# An antibody against a RelE/ParE-family toxin: reading a mixed surface residue by residue

The site we worked on poses an awkward chemical problem. It sets greasy tyrosine rings beside both acidic and basic side chains, with stretches of exposed backbone between them. A binder had to cover the rings, answer each charge with its opposite, and satisfy the polar groups.

The target was a type II toxin-antitoxin system RelE/ParE family toxin from Thalassolituus; in nature such toxins are held in check by a partner antitoxin. The binder was an antibody Fv, a heavy-chain and a light-chain variable domain. Numbering is sequential along each chain shown, not an antibody scheme.

Target sequence: MNGFRVSNAAMNDLRGVAACTERTWGGQQRRDYLRRIDETFHFLANNPSLGSHCDYIAADLRKYPCGSHVIYYELDATGIFVVRVLHREMDVSAEIG

Starting design: VH: QVQLVESGPALVKPTQTLTLTCSFSGFSSSFSQMIVSWIRQPPGKALEWLALIGFNDRKFYSSSLKTRLTISKDTSKSQVVLTMTNMDPVDTATYYCARLILYNEGATPALDLWGRGTLVTVSS VL: QPVLTQPPSASGTPGQRVTISCSGSSSNIGINGVSWYQQVPGTAPKLLIYGNSVRYSGVPDRFSGSKSATSASLAISGLQSEDEADYYCAADGNSSDDPLVFGGGTKLTVL

Here is the predicted structure of the unmutated complex.
Amino acid sequence: MNGFRVSNAAMNDLRGVAACTERTWGGQQRRDYLRRIDETFHFLANNPSLGSHCDYIAADLRKYPCGSHVIYYELDATGIFVVRVLHREMDVSAEIG
Amino acid sequence: QVQLVESGPALVKPTQTLTLTCSFSGFSSSFSQMIVSWIRQPPGKALEWLALIGFNDRKFYSSSLKTRLTISKDTSKSQVVLTMTNMDPVDTATYYCARLILYNEGATPALDLWGRGTLVTVSS
Amino acid sequence: QPVLTQPPSASGTPGQRVTISCSGSSSNIGINGVSWYQQVPGTAPKLLIYGNSVRYSGVPDRFSGSKSATSASLAISGLQSEDEADYYCAADGNSSDDPLVFGGGTKLTVL
Repeated sequence: MNGFRVSNAAMNDLRGVAACTERTWGGQQRRDYLRRIDETFHFLANNPSLGSHCDYIAADLRKYPCGSHVIYYELDATGIFVVRVLHREMDVSAEIG
Repeated sequence: QVQLVESGPALVKPTQTLTLTCSFSGFSSSFSQMIVSWIRQPPGKALEWLALIGFNDRKFYSSSLKTRLTISKDTSKSQVVLTMTNMDPVDTATYYCARLILYNEGATPALDLWGRGTLVTVSS
Repeated sequence: QPVLTQPPSASGTPGQRVTISCSGSSSNIGINGVSWYQQVPGTAPKLLIYGNSVRYSGVPDRFSGSKSATSASLAISGLQSEDEADYYCAADGNSSDDPLVFGGGTKLTVL
């Protein structure tokens, strides 16, 4: 089974997701949503070409939606490297480009 | 108000090279980061994507036409230029430029701002 | 060039609800959001819907979008004569050679 690595920026993104989700919907929904994101990372690690190319934003970048977020990642030798996890309302060009 | 305007010849002879310019106005400081696409539409037919220029001058071309297309960006003039070589009567179409936004909702690339289009007729 | 599949035409009478389908694949519509465009004859297309269901600024709420599996749908409720136009769906083609793939278009006639 291939793995995934998470960038420092994506780790900070996930901390924000956790805080926002708990504040808005409580701790059970936070745990469930973070589990869904983690399961999606594992899914992408085993299916790295399923995410759409978005090379027009950054070289070799791929995107895959998960709930209210989009996972931005690139391929590496072990599976995927998660670059960012951005909420649907964020400006992509300001966050990545 | 942001605006896009296409300009170029209305008539081109077979084998000639078409040069189209997309001019942007109303942008203050973000033109270099804009993603711009060219789309054409033959009379009475569907929209056809041609080319796109993204961040860091990265260029993308429709696989069926890429040997004939060149796209470039002139940041100093706020213009995007499309060149298409070896024109043929089947290339008669209205040519549009449009801004592409990657909406994070659904990870959706979408064309939120279009020029009015310019009709190019290729006739012998 | 690859296209998404739309019915070539649709029709309805004023006040009806009409739907226009857009069929794709697991690699495009299945994982990416769909955008919808309205093209009134003689004019450029205008963005109606992005993210499957989010209305673009200024679009009336009688326009709605949805997605199920690898297919998307545009619905127009309370059909009006000015809705007579061509409608296109689009999505990321999930290839560096096809960052944006259009449907073949649907001509909507208001009877």

The structures were modelled, and every effect on binding reported here came from a computed interface score, not an experiment.

In the starting model, heavy-chain Leu52, Phe60, Leu100 and Leu102 gathered around target Tyr56. Heavy-chain Glu105 paired with target Arg88, and light-chain Asp92 with target Lys63. Each round below changed the running best, which at first was this design.

## 1. Heavy-chain p.Asn104Trp with light-chain p.Asn32Trp

If heavy-chain p.Asn104Trp and light-chain p.Asn32Trp were made together, binding to the target was predicted to be much poorer. The running best stayed as it was.

Asn104, in CDR-H3, had packed against target Val70, Arg88 and Val92, and its side chain had hydrogen-bonded to Tyr72 and to the backbone of Leu86 and His87. Asn32, in CDR-L1, had hydrogen-bonded to target Ser52 and Lys63. With both tryptophans in place, the model found no reliable placement. Probably two bulky rings were poor replacements for two small, polar side chains, though the pair cannot be separated.

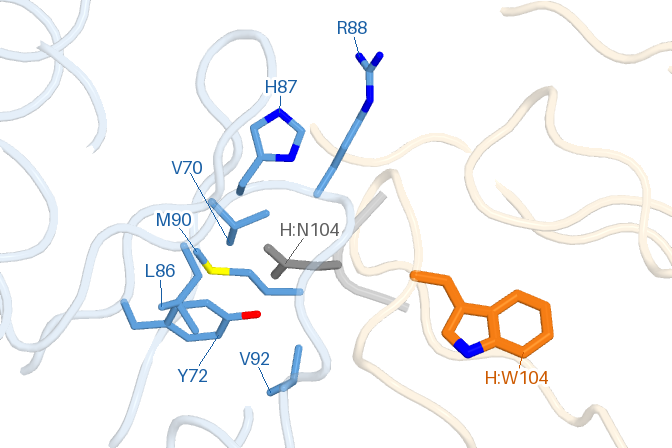
Heavy-chain p.Asn104Trp laid onto the earlier design's pose, old side chain gray, new one orange, and target residues including Val70, Tyr72, Arg88 and Val92 blue. Throughout, dashed lines are the polar contacts of just the one model drawn; a bond that most other predictions lack is treated as absent in the text.

## 2. Heavy-chain p.Ser32Asp

On this prediction, heavy-chain p.Ser32Asp would have made binding weaker, so it was not kept.

Ser32 sits in CDR-H1 and had no lasting contact with the target. The aspartate version gave no trustworthy pose, so its new surroundings are unknown. The mutation added a negative charge, but the contacts do not explain why that should have hurt.

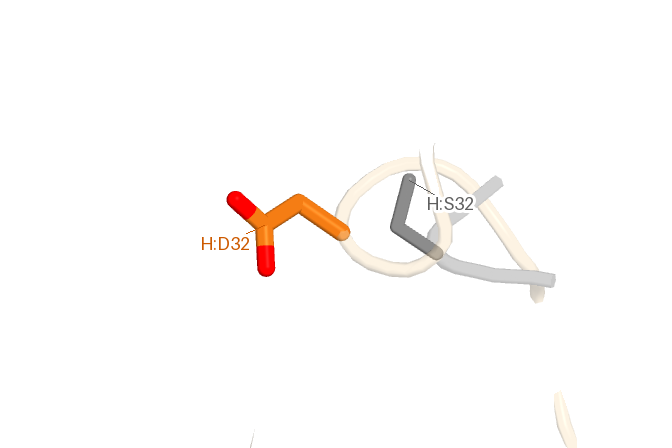
Heavy-chain p.Ser32Asp, with no target residue close enough to be drawn.

## 3. Heavy-chain p.Pro109Ser with light-chain p.Leu100Ala

When heavy-chain p.Pro109Ser and light-chain p.Leu100Ala were introduced into the running best, predicted binding was weakened. Neither was carried forward.

Pro109, late in CDR-H3, had only grazed target Tyr56 and Lys63, while Leu100, in CDR-L3, had no steady contact at all. The changed design could not be placed with confidence. Both mutations trimmed hydrophobic bulk, which may have cost some support for the loops, but direct contacts offer little explanation and the two effects stay entangled.

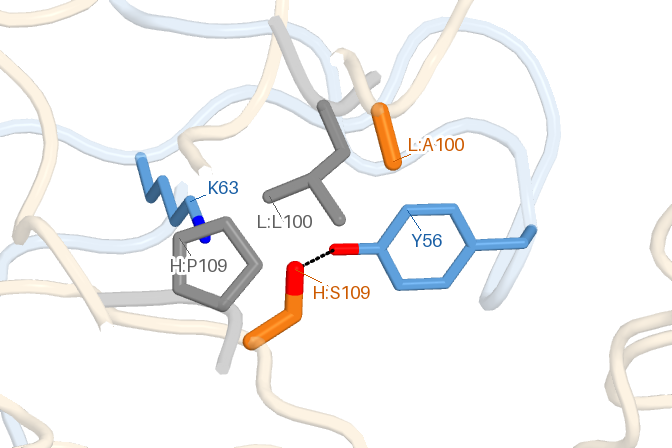
Heavy-chain p.Pro109Ser and light-chain p.Leu100Ala, with target Tyr56 and Lys63.

## 4. Heavy-chain p.Phe60Leu

Against the target, heavy-chain p.Phe60Leu made for a better binder, by prediction. It became part of the running best.

Phe60, in CDR-H2, had packed on target Asp55 and Tyr56. Leu60 kept the packing on Tyr56 and gave up the contact with Asp55. A plausible reading is that the smaller side chain still offered Tyr56 a greasy partner without pressing an aromatic ring against a charged aspartate.

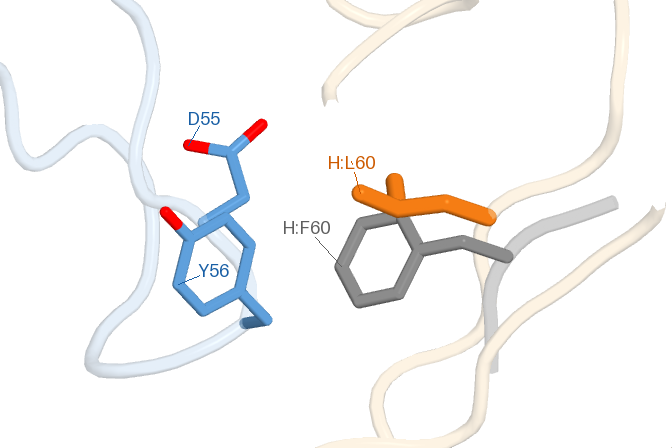
Heavy-chain p.Phe60Leu beside target Asp55 and Tyr56.

## 5. Heavy-chain p.Ile35Trp

The heavy-chain p.Ile35Trp substitution was predicted to reduce affinity for the target greatly. The running best, now carrying Leu60, was unchanged.

Ile35, in CDR-H1, had lightly touched target Tyr56 and Ile57. No dependable arrangement emerged for Trp35, so we cannot list its contacts. Size is the likely issue: tryptophan is far larger than isoleucine, and this spot lay close to the target.

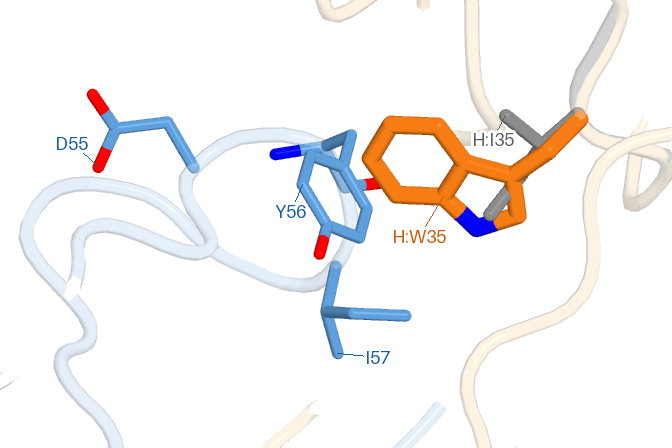
Heavy-chain p.Ile35Trp laid onto the earlier design's pose, near target Asp55, Tyr56 and Ile57.

## 6. Heavy-chain p.Gly54Lys

If heavy-chain p.Gly54Lys was made, binding was likely, on the model's reckoning, to be much poorer. It was dropped.

Gly54, in CDR-H2, had made only a glancing contact with target Tyr56. With lysine there, the modelled complex was too uncertain to interpret. Glycine has no side chain, so the simplest inference is that a long, charged one did not fit at this close approach.

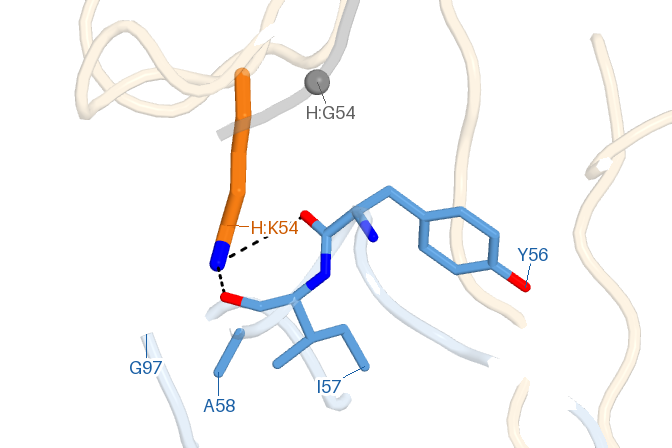
Heavy-chain p.Gly54Lys near target Tyr56, Ile57, Ala58 and Gly97.

## 7. Light-chain p.Asp92Thr

On this prediction, light-chain p.Asp92Thr would have made binding much weaker, and the running best kept its aspartate.

Asp92, in CDR-L3, had formed a salt bridge with target Lys63. The threonine design had no confidently modelled interface. Threonine is polar but uncharged, so it could not have replaced that salt bridge; losing it probably contributed to the drop.

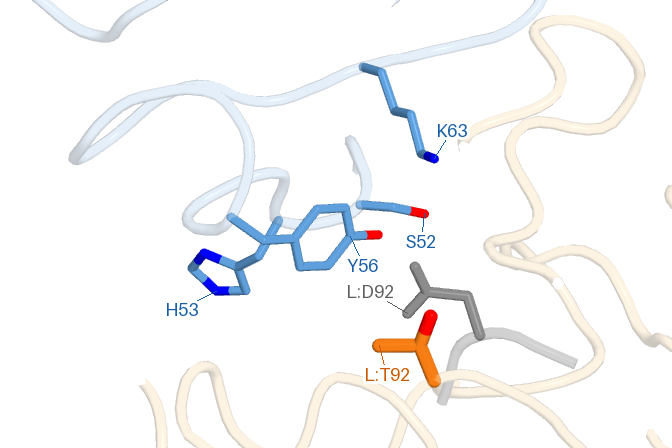
Light-chain p.Asp92Thr near target Ser52, His53, Tyr56 and Lys63.

## 8. Light-chain p.Pro99Lys

When light-chain p.Pro99Lys was introduced into the running best, predicted binding was greatly weakened. The proline stayed.

Pro99, in CDR-L3, had packed on target Tyr56. The model gave no firm position for the lysine version. Proline is compact and hydrophobic, whereas lysine is long and charged, which likely suited the tyrosine-facing spot less well.

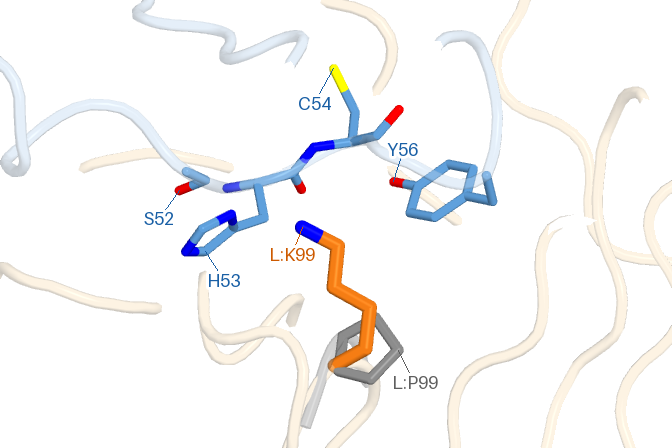
Light-chain p.Pro99Lys laid onto the earlier design's pose, near target Ser52, His53, Cys54 and Tyr56.

## 9. Light-chain p.Ile31Asp

Against the target, light-chain p.Ile31Asp made for a much worse binder in the model, and it was not adopted.

Ile31, in CDR-L1, had lain lightly against target Leu50, Ser52, Tyr64 and Pro65. Its aspartate replacement left the pose unresolved. Three of those four neighbors are largely hydrophobic, so a charged side chain was probably out of place among them.

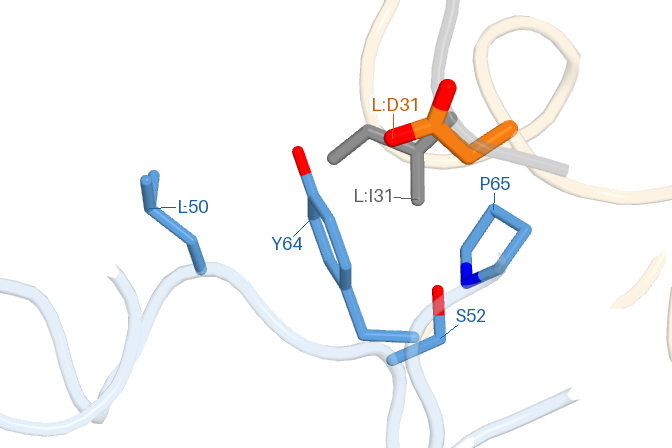
Light-chain p.Ile31Asp near target Leu50, Ser52, Tyr64 and Pro65.

## 10. Heavy-chain p.Asn104Tyr with light-chain p.Asn94Leu

The paired heavy-chain p.Asn104Tyr and light-chain p.Asn94Leu substitution was predicted to reduce affinity for the target greatly. Both asparagines remained.

Asn104 still held its hydrogen bonds to target Tyr72 and the backbone of Leu86 and His87, along with its packing. Asn94, in CDR-L3, packed on target Ser52. The doubly changed complex had no reliable pose. Tyrosine is much bulkier than asparagine, and leucine cannot hydrogen-bond through its side chain; either change could have done the damage.

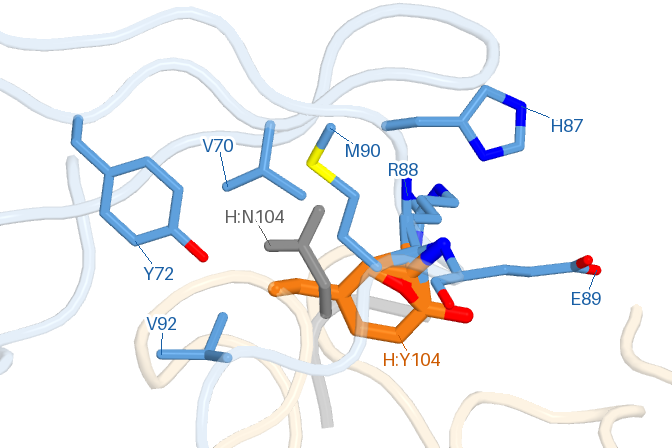
Heavy-chain p.Asn104Tyr near target Val70, Tyr72, His87, Arg88 and Val92.

## 11. Light-chain p.Ser96Arg

If light-chain p.Ser96Arg was made, binding to the target was likely to be much better, according to the prediction. It joined Leu60 in the running best.

Ser96, in CDR-L3, had merely brushed target His53. Arg96 packed on His53 and formed salt bridges with target Asp55 and Asp60. Heavy-chain Ile35 also gained packing on Tyr56, and heavy-chain Ala107 on Pro65. The likeliest reason is charge: a positive side chain met two acids that serine could not neutralize.

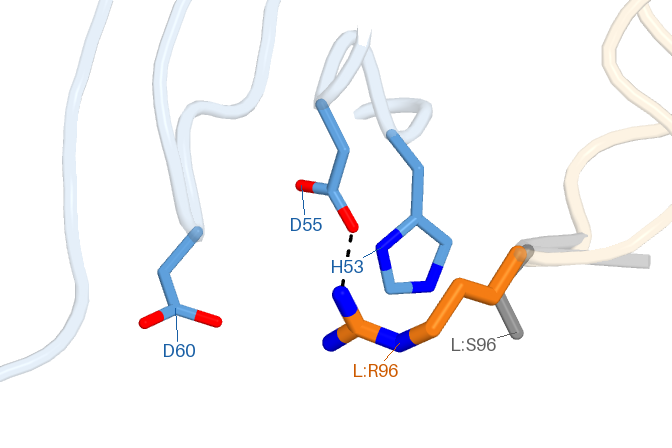
Light-chain p.Ser96Arg with target His53, Asp55 and Asp60.

## 12. Light-chain p.Arg96Asp

On this prediction, light-chain p.Arg96Asp would have made binding much weaker, so Arg96 was retained.

Asp96 hydrogen-bonded to target His53 but lost both salt bridges. Light-chain Asn32 gained a hydrogen bond to Lys63, while heavy-chain Arg58 lost its packing on Tyr56. Placing a negative charge near target Asp55 and Asp60 probably replaced attraction with repulsion.

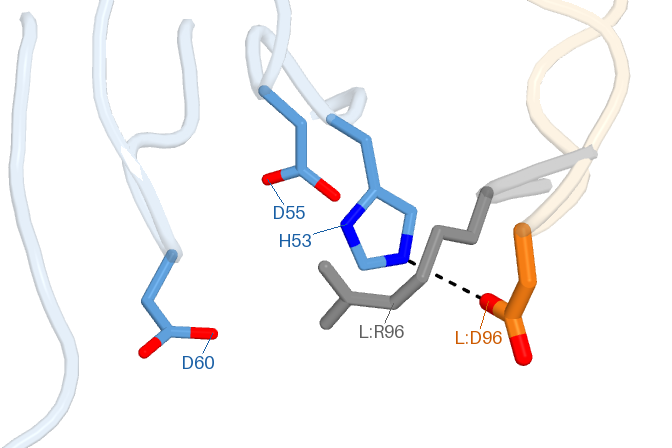
Light-chain p.Arg96Asp with target His53, Asp55 and Asp60.

## 13. Heavy-chain p.Ser32Asp with heavy-chain p.Phe55His

When heavy-chain p.Ser32Asp and p.Phe55His were introduced into the running best together, predicted binding was improved. Both were carried forward.

Phe55, in CDR-H2, had shared a backbone-to-backbone hydrogen bond with target Tyr56 and packed on Ile57, Ser93 and Gly97. His55 kept the backbone bond and the packing on Ile57 and Ser93, and its side chain added hydrogen bonds to Ser93 and the backbone of Ile57. Asp32 still made no steady contact. The polar histidine may explain the gain, but it was never tested alone.

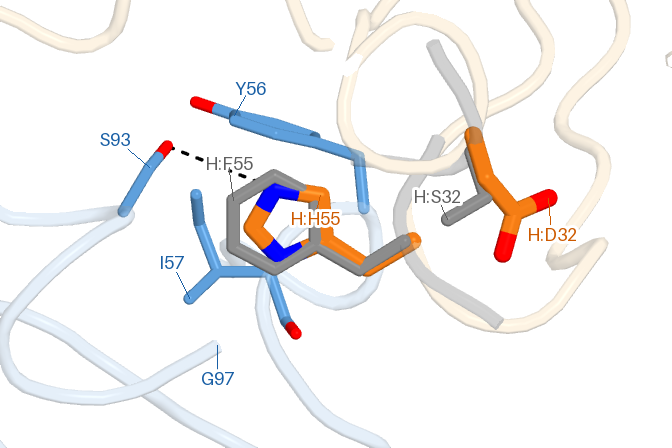
Heavy-chain p.Phe55His and p.Ser32Asp, with target Tyr56, Ile57, Ser93 and Gly97.

## 14. Light-chain p.Asp92Gly with light-chain p.Arg96Lys

Against the target, light-chain p.Asp92Gly and p.Arg96Lys together made for a much worse binder, again by prediction. The running best was untouched.

Lys96 kept the salt bridges with target Asp55 and Asp60. Gly92, however, lost the one with Lys63, and heavy-chain His55 lost its backbone bond to Tyr56 and its side-chain bond to the backbone of Ile57. The missing charge at position 92 is a reasonable suspect, but the pair does not isolate it.

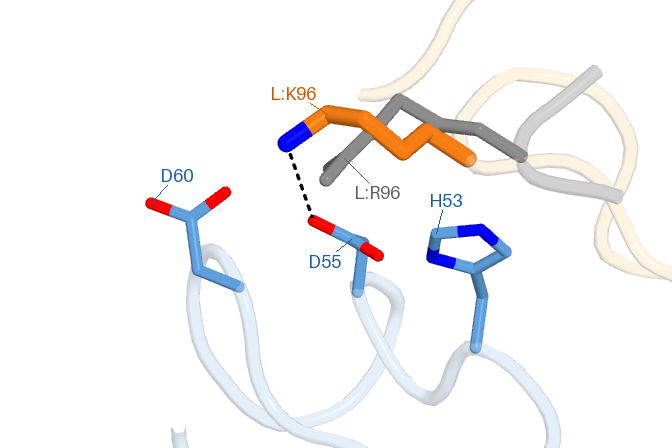
Light-chain p.Arg96Lys with target His53, Asp55 and Asp60.

## 15. Heavy-chain p.Arg58Asn with light-chain p.Ser95Arg

The combined heavy-chain p.Arg58Asn and light-chain p.Ser95Arg substitution was predicted to reduce affinity for the target greatly. It was set aside.

Arg58, in CDR-H2, had hydrogen-bonded through its side chain to the backbone of target Asp55 and Ile57 and packed on Ala58 and Ala59. Asn58 kept only the bond to Asp55. In CDR-L3, Arg95 touched His53 as faintly as Ser95 had. The shorter asparagine probably reached less of the target, although the arginine's share is unknown.

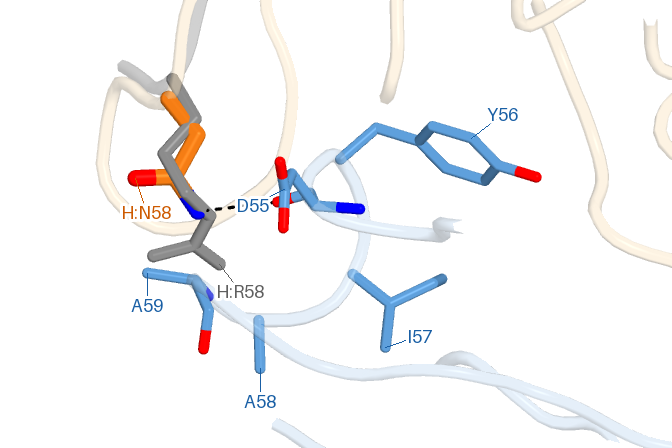
Heavy-chain p.Arg58Asn near target Asp55, Tyr56, Ile57, Ala58 and Ala59.

## 16. Heavy-chain p.Asn104Lys with light-chain p.Asn32Leu

If heavy-chain p.Asn104Lys and light-chain p.Asn32Leu were made together, binding was predicted to be much poorer. Neither was accepted.

Asn104 had kept its network with target Tyr72, Leu86 and His87, and Asn32 its hydrogen bond to Ser52. The new pair yielded no settled interface. Lysine brought a positive charge towards target Arg88, and leucine removed a polar side chain; both are plausible costs, and neither was isolated.

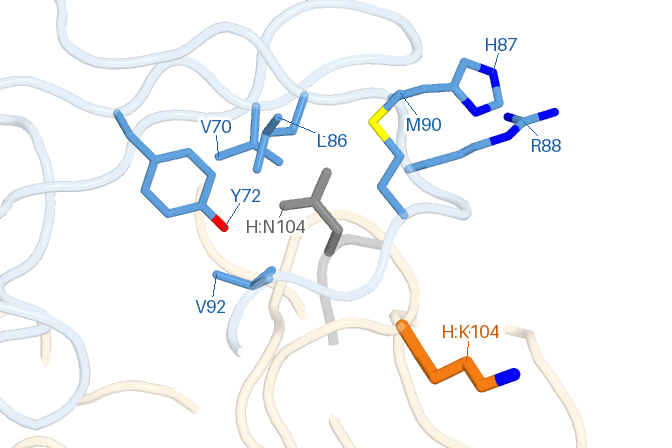
Heavy-chain p.Asn104Lys laid onto the earlier design's pose, near target Val70, Tyr72, Leu86, His87 and Arg88.

## 17. Light-chain p.Ile31Val

On this prediction, light-chain p.Ile31Val would have made binding no different. The running best kept isoleucine.

Val31 packed on target Tyr64 just as Ile31 had, while heavy-chain Arg58 lost its hydrogen bond to the backbone of Asp55. Valine is only slightly smaller and equally greasy, which probably explains the near-tie.

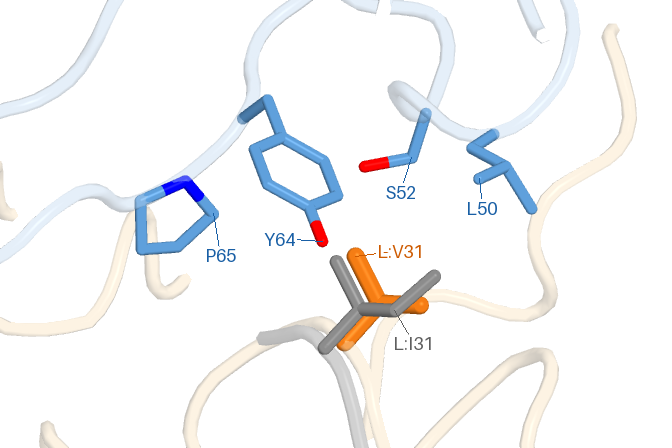
Light-chain p.Ile31Val near target Leu50, Ser52, Tyr64 and Pro65.

## What this target wants from a binder

The overall best was the running best left standing after that round: the starting design plus heavy-chain Asp32, His55 and Leu60 and light-chain Arg96. It was predicted to bind much better than the start.

Final design: VH: QVQLVESGPALVKPTQTLTLTCSFSGFSSSFDQMIVSWIRQPPGKALEWLALIGHNDRKLYSSSLKTRLTISKDTSKSQVVLTMTNMDPVDTATYYCARLILYNEGATPALDLWGRGTLVTVSS VL: QPVLTQPPSASGTPGQRVTISCSGSSSNIGINGVSWYQQVPGTAPKLLIYGNSVRYSGVPDRFSGSKSATSASLAISGLQSEDEADYYCAADGNSRDDPLVFGGGTKLTVL

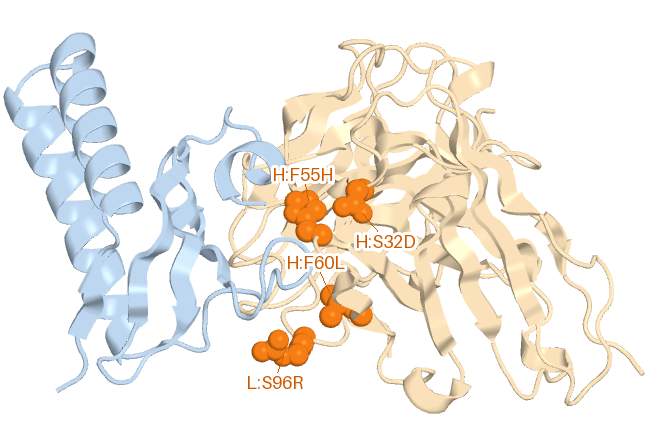
The whole final complex, target pale blue and binder pale orange, with the side chains that differ from the start as orange spheres.

The predictions favored matching charge first. Light-chain position 96 wanted a positive side chain facing target Asp55 and Asp60; arginine did well, aspartate did badly, and lysine was seen only beside the loss of Asp92. Light-chain position 92 wanted an acid for target Lys63.

Around target Tyr56, they favored leucine over phenylalanine at heavy-chain 60 and proline over lysine at light-chain 99. Light-chain 31 wanted a modest hydrophobic side chain, valine or isoleucine, and no charge. Bulk was best avoided at heavy-chain 35 and 54.

Other lessons carry more doubt. Heavy-chain Asn104 appeared valuable, since tryptophan, tyrosine and lysine all fared badly there, but always with a second mutation. Light-chain Asn32 and heavy-chain Arg58 also looked worth keeping, with the same caution. Histidine at heavy-chain 55 looked promising for its added hydrogen bonds, yet it arrived with Asp32, which had scored worse alone in the starting design. Heavy-chain Glu105 faced target Arg88 throughout and was never varied, so its importance remains an inference from the modelled salt bridge.